Fitting an antibody to a DUF3846 domain

How can a binder cover exposed hydrophobic side chains while accommodating the charged groups beside them? That is the problem posed by this site on a bacterial DUF3846 domain-containing protein, approached here with an antibody Fv. All structures and outcomes are computed, so each verdict reflects a predicted interface rather than a laboratory measurement.

Target: MKVIYIEGNDSEPVVKDIKGDLAELQSLVGGYIQVIYYHDVAIVCNEDGKFLELKPNRLIIDRDRNLYDIICGPMLVTSQIEDGSLTEEQIEKWKYVFS

Starting design: VH: QVQLVQSGAEVKKPGASVKVSCKASGYTFTNQNMHWVRQAPGQGLEWMGNIRLDNGDTNYAEKFKNRVTMTRDTSISTAYMELSRLRSDDTAVYYCARYRSSRGGTYWGQGTLVTVSS VL: DIVMTQSPLSLPVTPGEPASISCRSSQNNKELQLLAIYEWYLQKPGQSPQLLIYKVSNRASGVPDRFSGSGSGTDFTLKISRVEAEDVGVYYCFQYYSYRVTFGQGTKVEIK

Predicted complex (target, then binder):
């Protein structure tokens, strides 16, 4: 499946082709995962990122442009449809949004 | 599944030191941060500090930083808290704890009673 | 240094009636709003503390829906809609921020 991987705050978003099983997802984020549904994507990140003091990566803004949350540690952007594989339109959009 | 098993109760004299162990079991892809909390009889919870199990970095509460040492042995998944120059008001139950930010899976050890008496 | 202040410290209740516990943080700023973690713990007599509410308002696994948490900024509230005999114990609010944990003083809930 095609996803976007963002290792850290100073990292550019990178398209990766992954298997997407639980073990791979946990390895990429460095721990147990949580899933945050955000517009047409699902963000996968470490569920304990704040308690583990993982570095801030990207801000999440609600529909009213208020700060909703901050993602700490490595994160993946996946699609909410089928096998979680991003479309080319989603890849273009979300690489820009998280640039 | 994480479980935290602590060493047994201790009786100490004033001026001595005590070292409490906390053995973690269960599988995780990341090292845990281990926190130590104590509770004197009839009193509230008092945070003492933490240790990062991956690198050994520590953060101590100001009240304890000159008397507490937190260490770990990653080969046996065990954290330690040593409190020196004990006094009678150090009599308490000492807990190790790992906090989770999602799903109700914060883990506390069973507690270790340390009694300091002359 | 952040202080978490609970009110009340003692809460005698009649079974079946509601209870409410408040907790106030001494500080607030944008970094705290994004990074601080707020929880509630219950310590029943003779037991280790147990997580009751995480992330301000989410019930931990196995916690009855009569427990609810709310709040934002500096002010947080735990409510029990109908107190049961098994709910007796000491309730602690909790803040984690920047490697440090702060507990409130505790609220002793008991049946009158």

H: and L: mark the binder's heavy and light chains, each numbered sequentially, and residues without a prefix belong to the target. Each variant is made from, and compared with, the best design so far.

Q: H:R100 in CDR-H3 lies against Y32 and forms salt bridges with E47 and D48. L:Y99 in CDR-L3 rests on E53 and hydrogen-bonds to it through its backbone. What do H:R100G and L:Y99V do?

A: The modelled interface deteriorates. Valine keeps the E53 contacts, but glycine only grazes D48 and F51. Removing a positive charge from an acidic loop is the likelier cost.

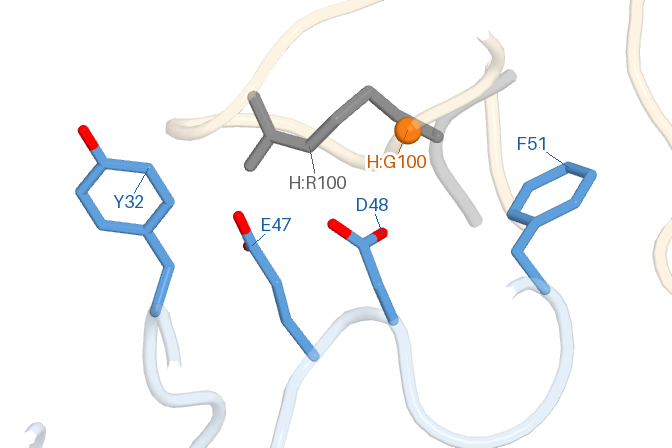
H:R100G near Y32, E47, D48 and F51, with the old side chain gray, the new one orange and the target blue. Only one of the repeated predictions is pictured each time, with dashes for its possible hydrogen bonds; only those that persist from model to model count as bonds in the text.

Q: H:R52 in CDR-H2 hydrogen-bonds to the L52 backbone. What if H:R52H is combined with H:R100F and L:Y99W at those same two positions?

A: This is a poorer predicted binder. Histidine makes no lasting contact, phenylalanine merely brushes F51, and tryptophan retains only the backbone bond to E53. Rings seem poor substitutes for the arginines' polar contacts.

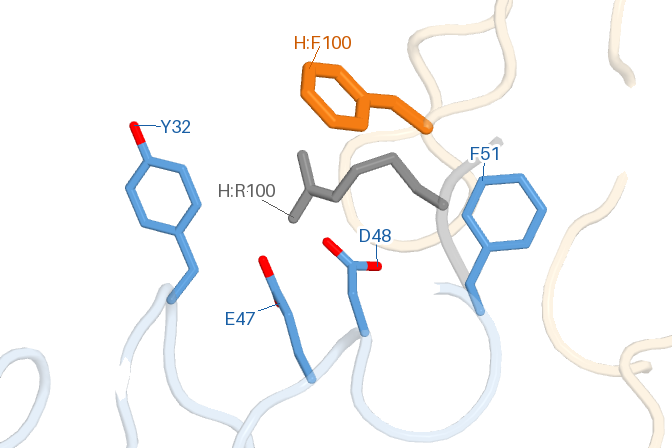
H:R100F beside Y32, E47, D48 and F51.

Q: In CDR-L1, L:E31 has no stable contact, while L:I37 sits against K50 and F51. How do L:E31Y and L:I37V fare?

A: The modelled interface improves, and both are kept. Tyrosine reaches L59, L67 and I70, while valine preserves the K50 and F51 contacts. Covering that hydrophobic patch plausibly outweighs the salt bridges that H:R100 loses here, though neither mutation is tested alone.

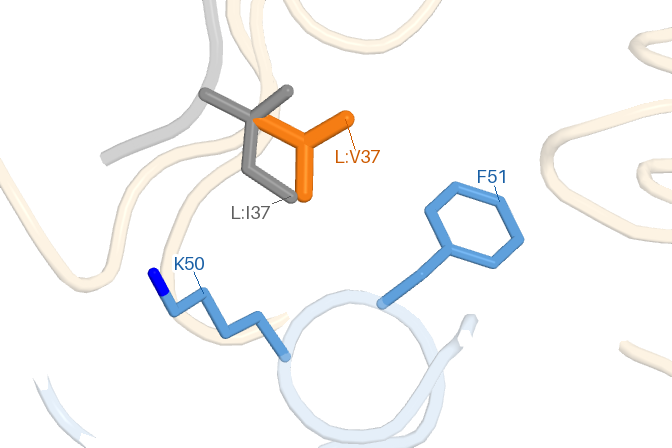
L:I37V beside K50 and F51.

Q: In CDR-L3, L:Y97 grazes E53 and the backbone of L:S98 hydrogen-bonds to it. What follows from L:Y97P and L:S98F?

A: The variant is a far poorer predicted binder, with no reliable placement on the target. Proline restricts the backbone and phenylalanine adds bulk, so either might distort the loop.

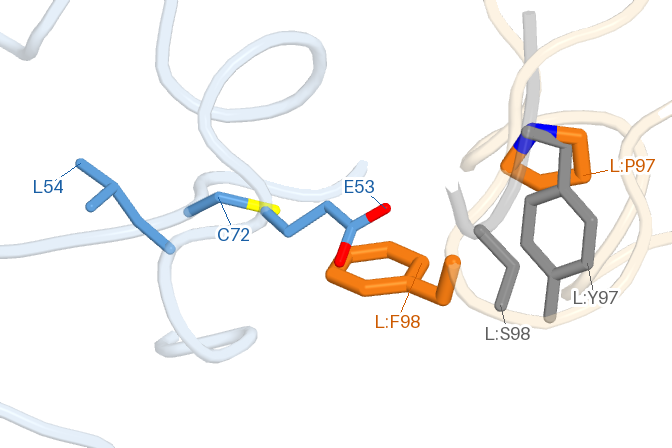
L:Y97P and L:S98F with E53, L54 and C72.

Q: L:K30 in CDR-L1 brushes L67. L:Y96 in CDR-L3 rests on F51 and E53, hydrogen-bonding to E53 and the F51 backbone. What about L:K30P with L:Y96F?

A: The modelled interface deteriorates sharply, leaving the binding geometry uncertain. Proline may bend CDR-L1 unfavorably, and phenylalanine lacks the hydrogen-bonding hydroxyl. This pair alone cannot tell those explanations apart.

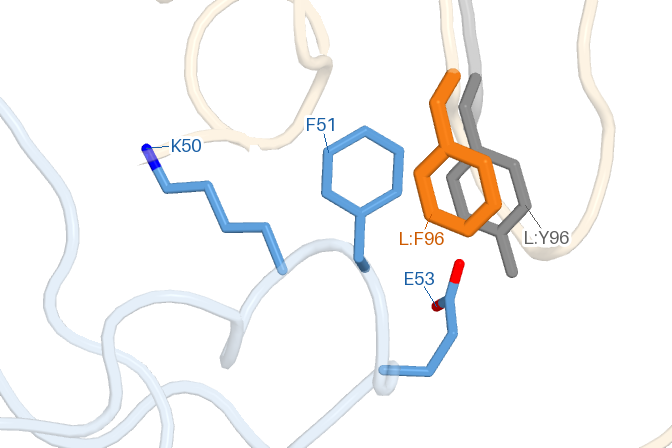
L:Y96F beside K50, F51 and E53.

Q: H:R103 in CDR-H3 forms a salt bridge with E47, and L:Y31 covers L59, L67 and I70. What is the effect of H:R103F and L:Y31W?

A: A much poorer predicted binder results, without a dependable docking arrangement. Phenylalanine cannot pair with a carboxylate, and tryptophan may be too large for the patch.

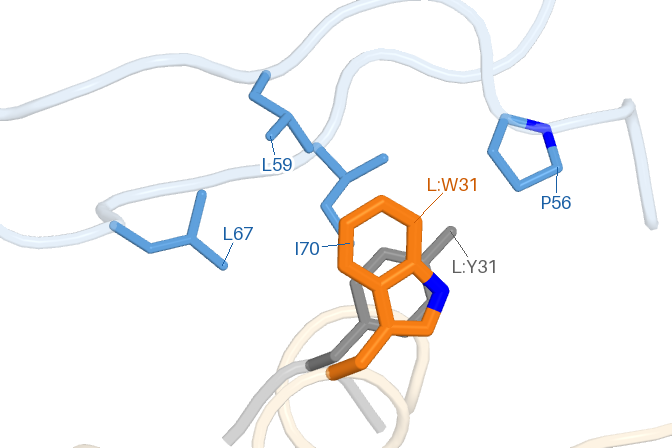
L:Y31W with P56, L59, L67 and I70.

Q: L:Y31 lies on that patch and L:V37 on K50 and F51. What happens with L:Y31S and L:V37T?

A: Again the modelled interface deteriorates greatly, and no trustworthy complex emerges. Both mutations put small polar groups where larger or greasier ones met the target, probably weakening hydrophobic packing.

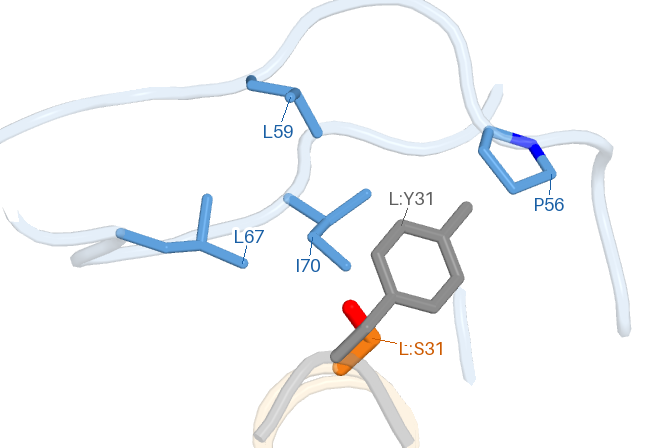
L:Y31S with P56, L59, L67 and I70.

Q: In CDR-H3, H:Y99 rests on F51, H:S101 now only grazes D48, and H:R103 pairs with E47. L:Y96 still packs and hydrogen-bonds at F51 and E53. How does the combination H:Y99F, H:S101Y, H:R103A and L:Y96F compare?

A: It is a better predicted binder, and all four carry forward. H:Y101 lies against E47 and F51 with a backbone bond to D48, both new phenylalanines contact F51, and H:A103 meets Y32. H:R100 regains its D48 salt bridge. Enclosing F51 with rings is a plausible source of the gain. The L:Y96 hydroxyl and H:R103 charge are dispensable here, which shifts suspicion for the earlier losses toward L:K30P and the large rings of L:Y31W or H:R103F.

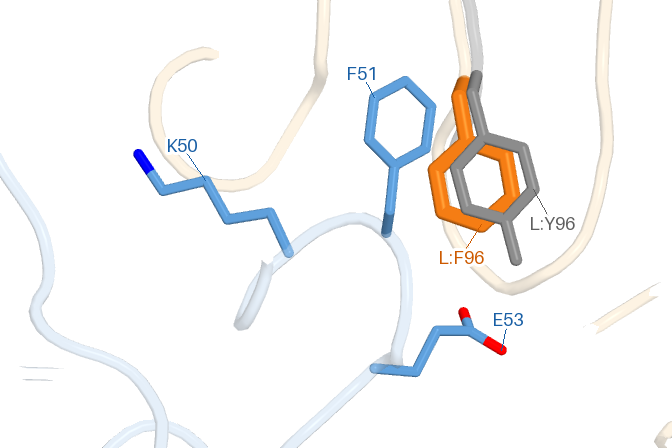
L:Y96F with K50, F51 and E53.

Q: H:N33 in CDR-H1 brushes F51, and L:Y31 covers L59 and I70. L:L34 in CDR-L1 contacts L67, Y68 and I70, with a backbone bond to K50. What do H:N33R, L:Y31K and L:L34H bring?

A: The modelled interface deteriorates. Histidine keeps leucine's contacts and adds hydrogen bonds to the L67 and Y68 backbones, but arginine only skims E53, and lysine touches L67 instead of L59 and I70. The added bonds may not repay the loss of the ring.

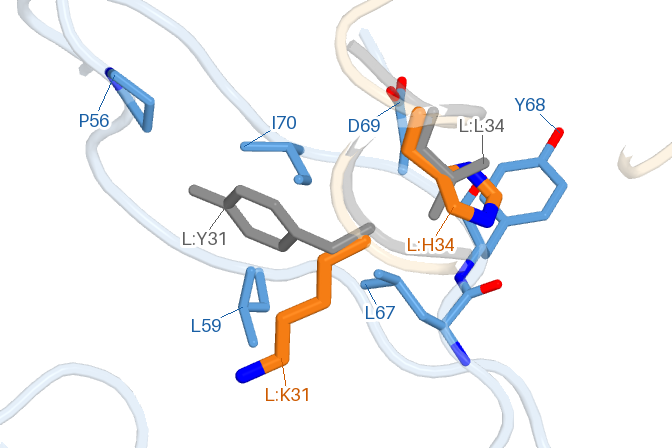
L:L34H and L:Y31K with P56, L59, L67, Y68, D69 and I70.

Q: H:R52 now barely reaches L52, L:L34 sits as just described, and L:Y99 holds E53 only through its backbone. What comes of H:R52K, L:L34T and L:Y99G?

A: Together they make a better predicted binder and are retained. Lysine forms a salt bridge with E53. Threonine keeps the K50 bond and fits against L67, D69 and I70, while glycine preserves the backbone bond to E53. The new charge pair may help, but its share is not isolated.

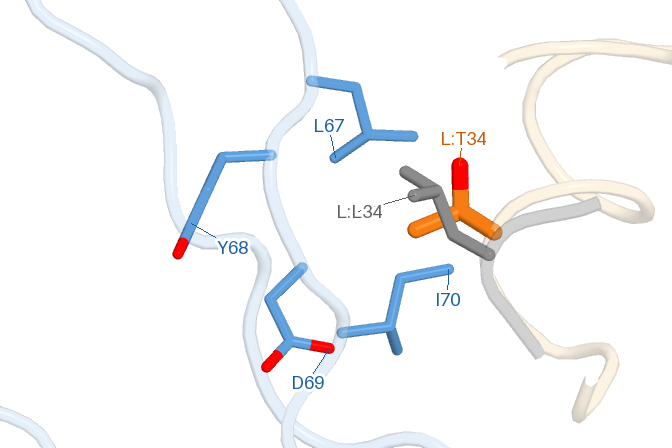
L:L34T with L67, Y68, D69 and I70.

Q: Neither H:Q32 in CDR-H1 nor L:Y97 in CDR-L3 now has a lasting target contact. What do H:Q32D and L:Y97L do?

A: The modelled interface improves, so both stay. Aspartate just grazes L52 and leucine makes no stable contact. L:F96 gains contact with K50, while L:G99 loses its E53 bond. These contacts do not clearly explain the result.

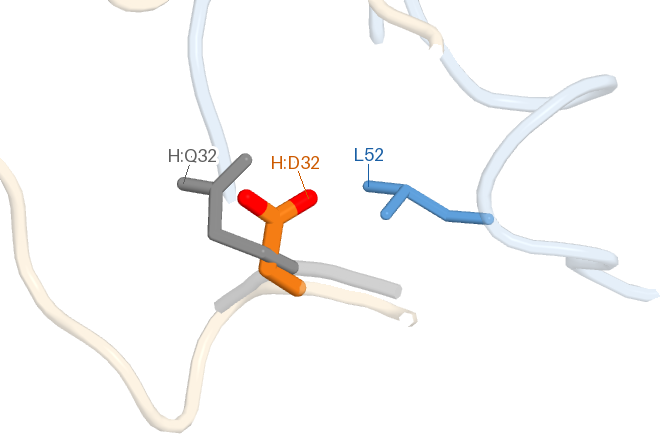
H:Q32D beside L52.

Q: In CDR-L1, L:L35 rests on I70 and L:V37 on K50 and F51. What about L:L35V with L:V37I?

A: The result is a poorer predicted binder. Both positions keep their partners, and L:V35 gains a backbone bond to K50. However, L:T34 loses its own K50 bond and L:Y31 leaves I70, suggesting that even conservative swaps can shift this loop.

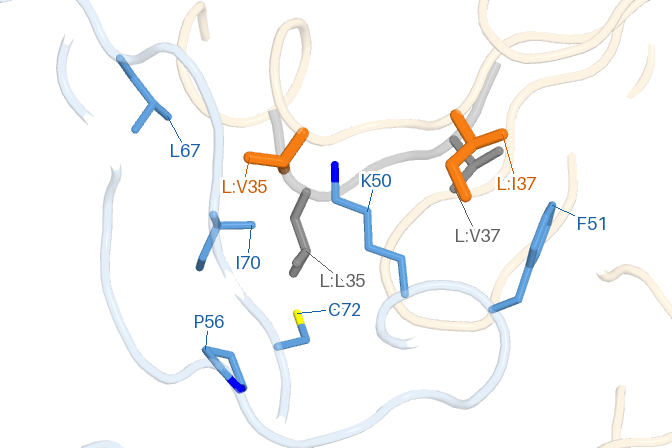
L:L35V and L:V37I with K50, F51, P56, L67, I70 and C72.

Q: H:S102 in CDR-H3 contacts Y32 and E47 and hydrogen-bonds to D48. L:T34 bonds to K50 and touches L67, D69 and I70, while L:F96 lies on K50 and F51. How do H:S102N, L:T34D and L:F96L fare?

A: The modelled interface deteriorates markedly. Asparagine trades the side-chain bond to D48 for one to E47, aspartate loses D69, and leucine loses K50. L:F94 also leaves F51. Thinner aromatic cover and a negative charge near D69 probably outweigh new heavy-chain hydrogen bonds to E53.

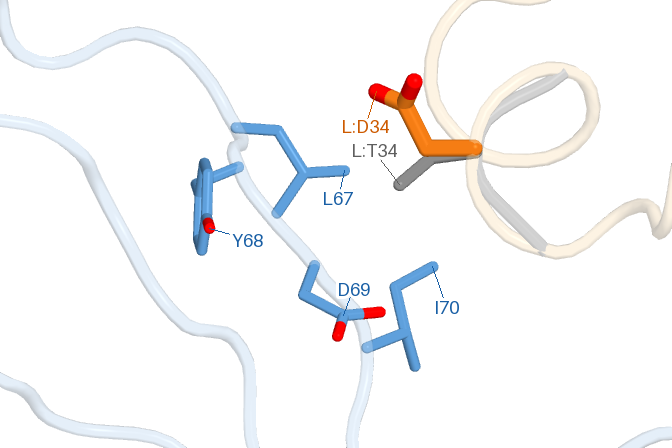
L:T34D with L67, Y68, D69 and I70.

Q: H:N50 in CDR-H2 skims E53, while H:R100 lies against D48 and L52 and forms a salt bridge with D48. What follows from H:N50S and H:R100I?

A: This is a far poorer predicted binder whose position cannot be assigned with confidence. Isoleucine cannot pair with D48. The result fits the losses with glycine and phenylalanine here, although each came with other mutations.

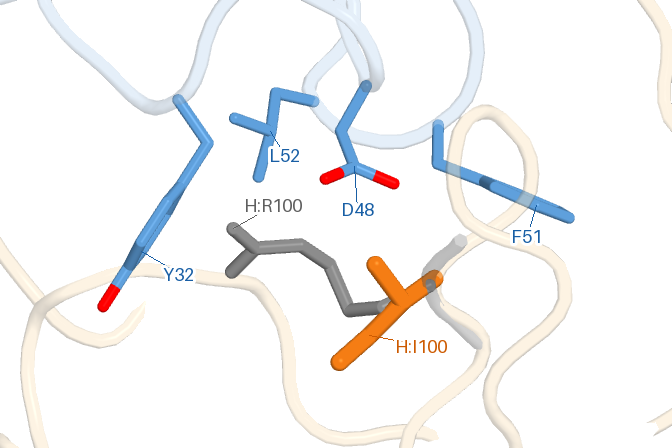
H:R100I with Y32, D48, F51 and L52, the variant overlaid on the earlier design's pose.

Q: L:Y31 covers L59 and I70, and L:F94 in CDR-L3 rests on F51. What is the effect of L:Y31F and L:F94N?

A: The modelled interface deteriorates. Phenylalanine spreads across P56, L59, L67 and I70, but asparagine makes no lasting contact. Removing a ring from F51 is the likelier cause, so L:Y31F alone remains an open question.

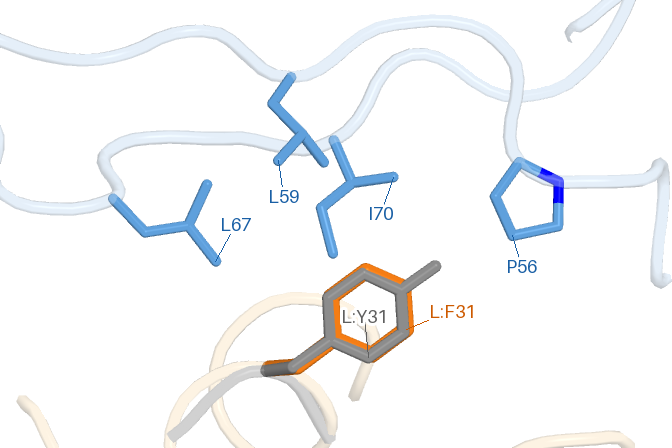
L:Y31F with P56, L59, L67 and I70.

Q: H:D32 grazes L52, H:S102 bonds to D48 beside Y32 and E47, L:Y31 covers L59 and I70, and L:V37 meets K50 and F51. What do H:D32Y, H:S102E, L:Y31W and L:V37P produce?

A: They give a much poorer predicted binder with no credible placement. Glutamate could repel E47 and D48, proline could distort CDR-L1, and tryptophan may crowd the patch. No single cause can be picked out.

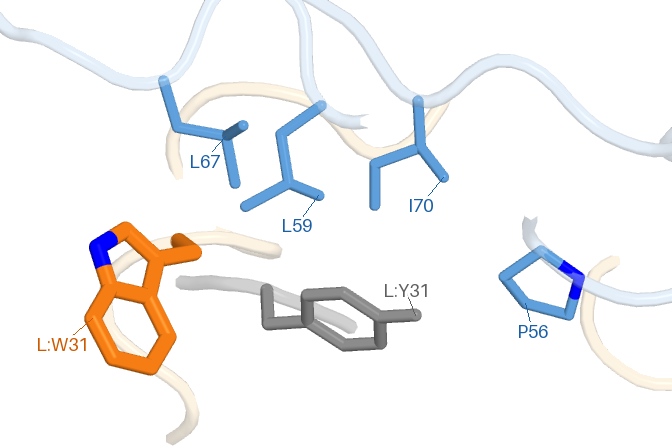
L:Y31W with P56, L59, L67 and I70, the variant overlaid on the earlier design's pose.

The best design overall is the variant that adds H:Q32D and L:Y97L to the mutations already retained. It is a far better predicted binder than the start, and its interface is modelled with confidence.

Final design: VH: QVQLVQSGAEVKKPGASVKVSCKASGYTFTNDNMHWVRQAPGQGLEWMGNIKLDNGDTNYAEKFKNRVTMTRDTSISTAYMELSRLRSDDTAVYYCARFRYSAGGTYWGQGTLVTVSS VL: DIVMTQSPLSLPVTPGEPASISCRSSQNNKYLQTLAVYEWYLQKPGQSPQLLIYKVSNRASGVPDRFSGSGSGTDFTLKISRVEAEDVGVYYCFQFLSGRVTFGQGTKVEIK

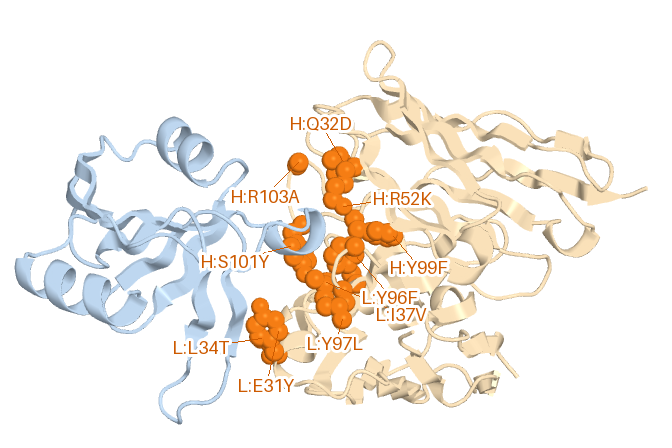
The final complex, with the target pale blue, the binder pale orange and side chains that differ from the start as orange spheres.

The predictions favor an aromatic enclosure for the target's F51, built from H:F99, H:Y101, L:F94 and L:F96, with compact L:V37 alongside. On the L59, L67 and I70 patch, they favor tyrosine at L:31, supported by L:L35 and by L:T34, whose backbone bonds to K50. At the acidic residues, they favor H:R100 pairing with D48, H:K52 pairing with E53, and small, polar H:S102 hydrogen-bonding to D48.

Because mutations came in groups, the warnings are inferences too. The predictions argue against removing rings around F51, replacing H:R100, adding negative charge at H:102 or L:34, putting tryptophan, serine or lysine at L:31, and introducing proline into the light-chain contact loops. Extra hydrogen bonds do not appear to make up for lost hydrophobic cover.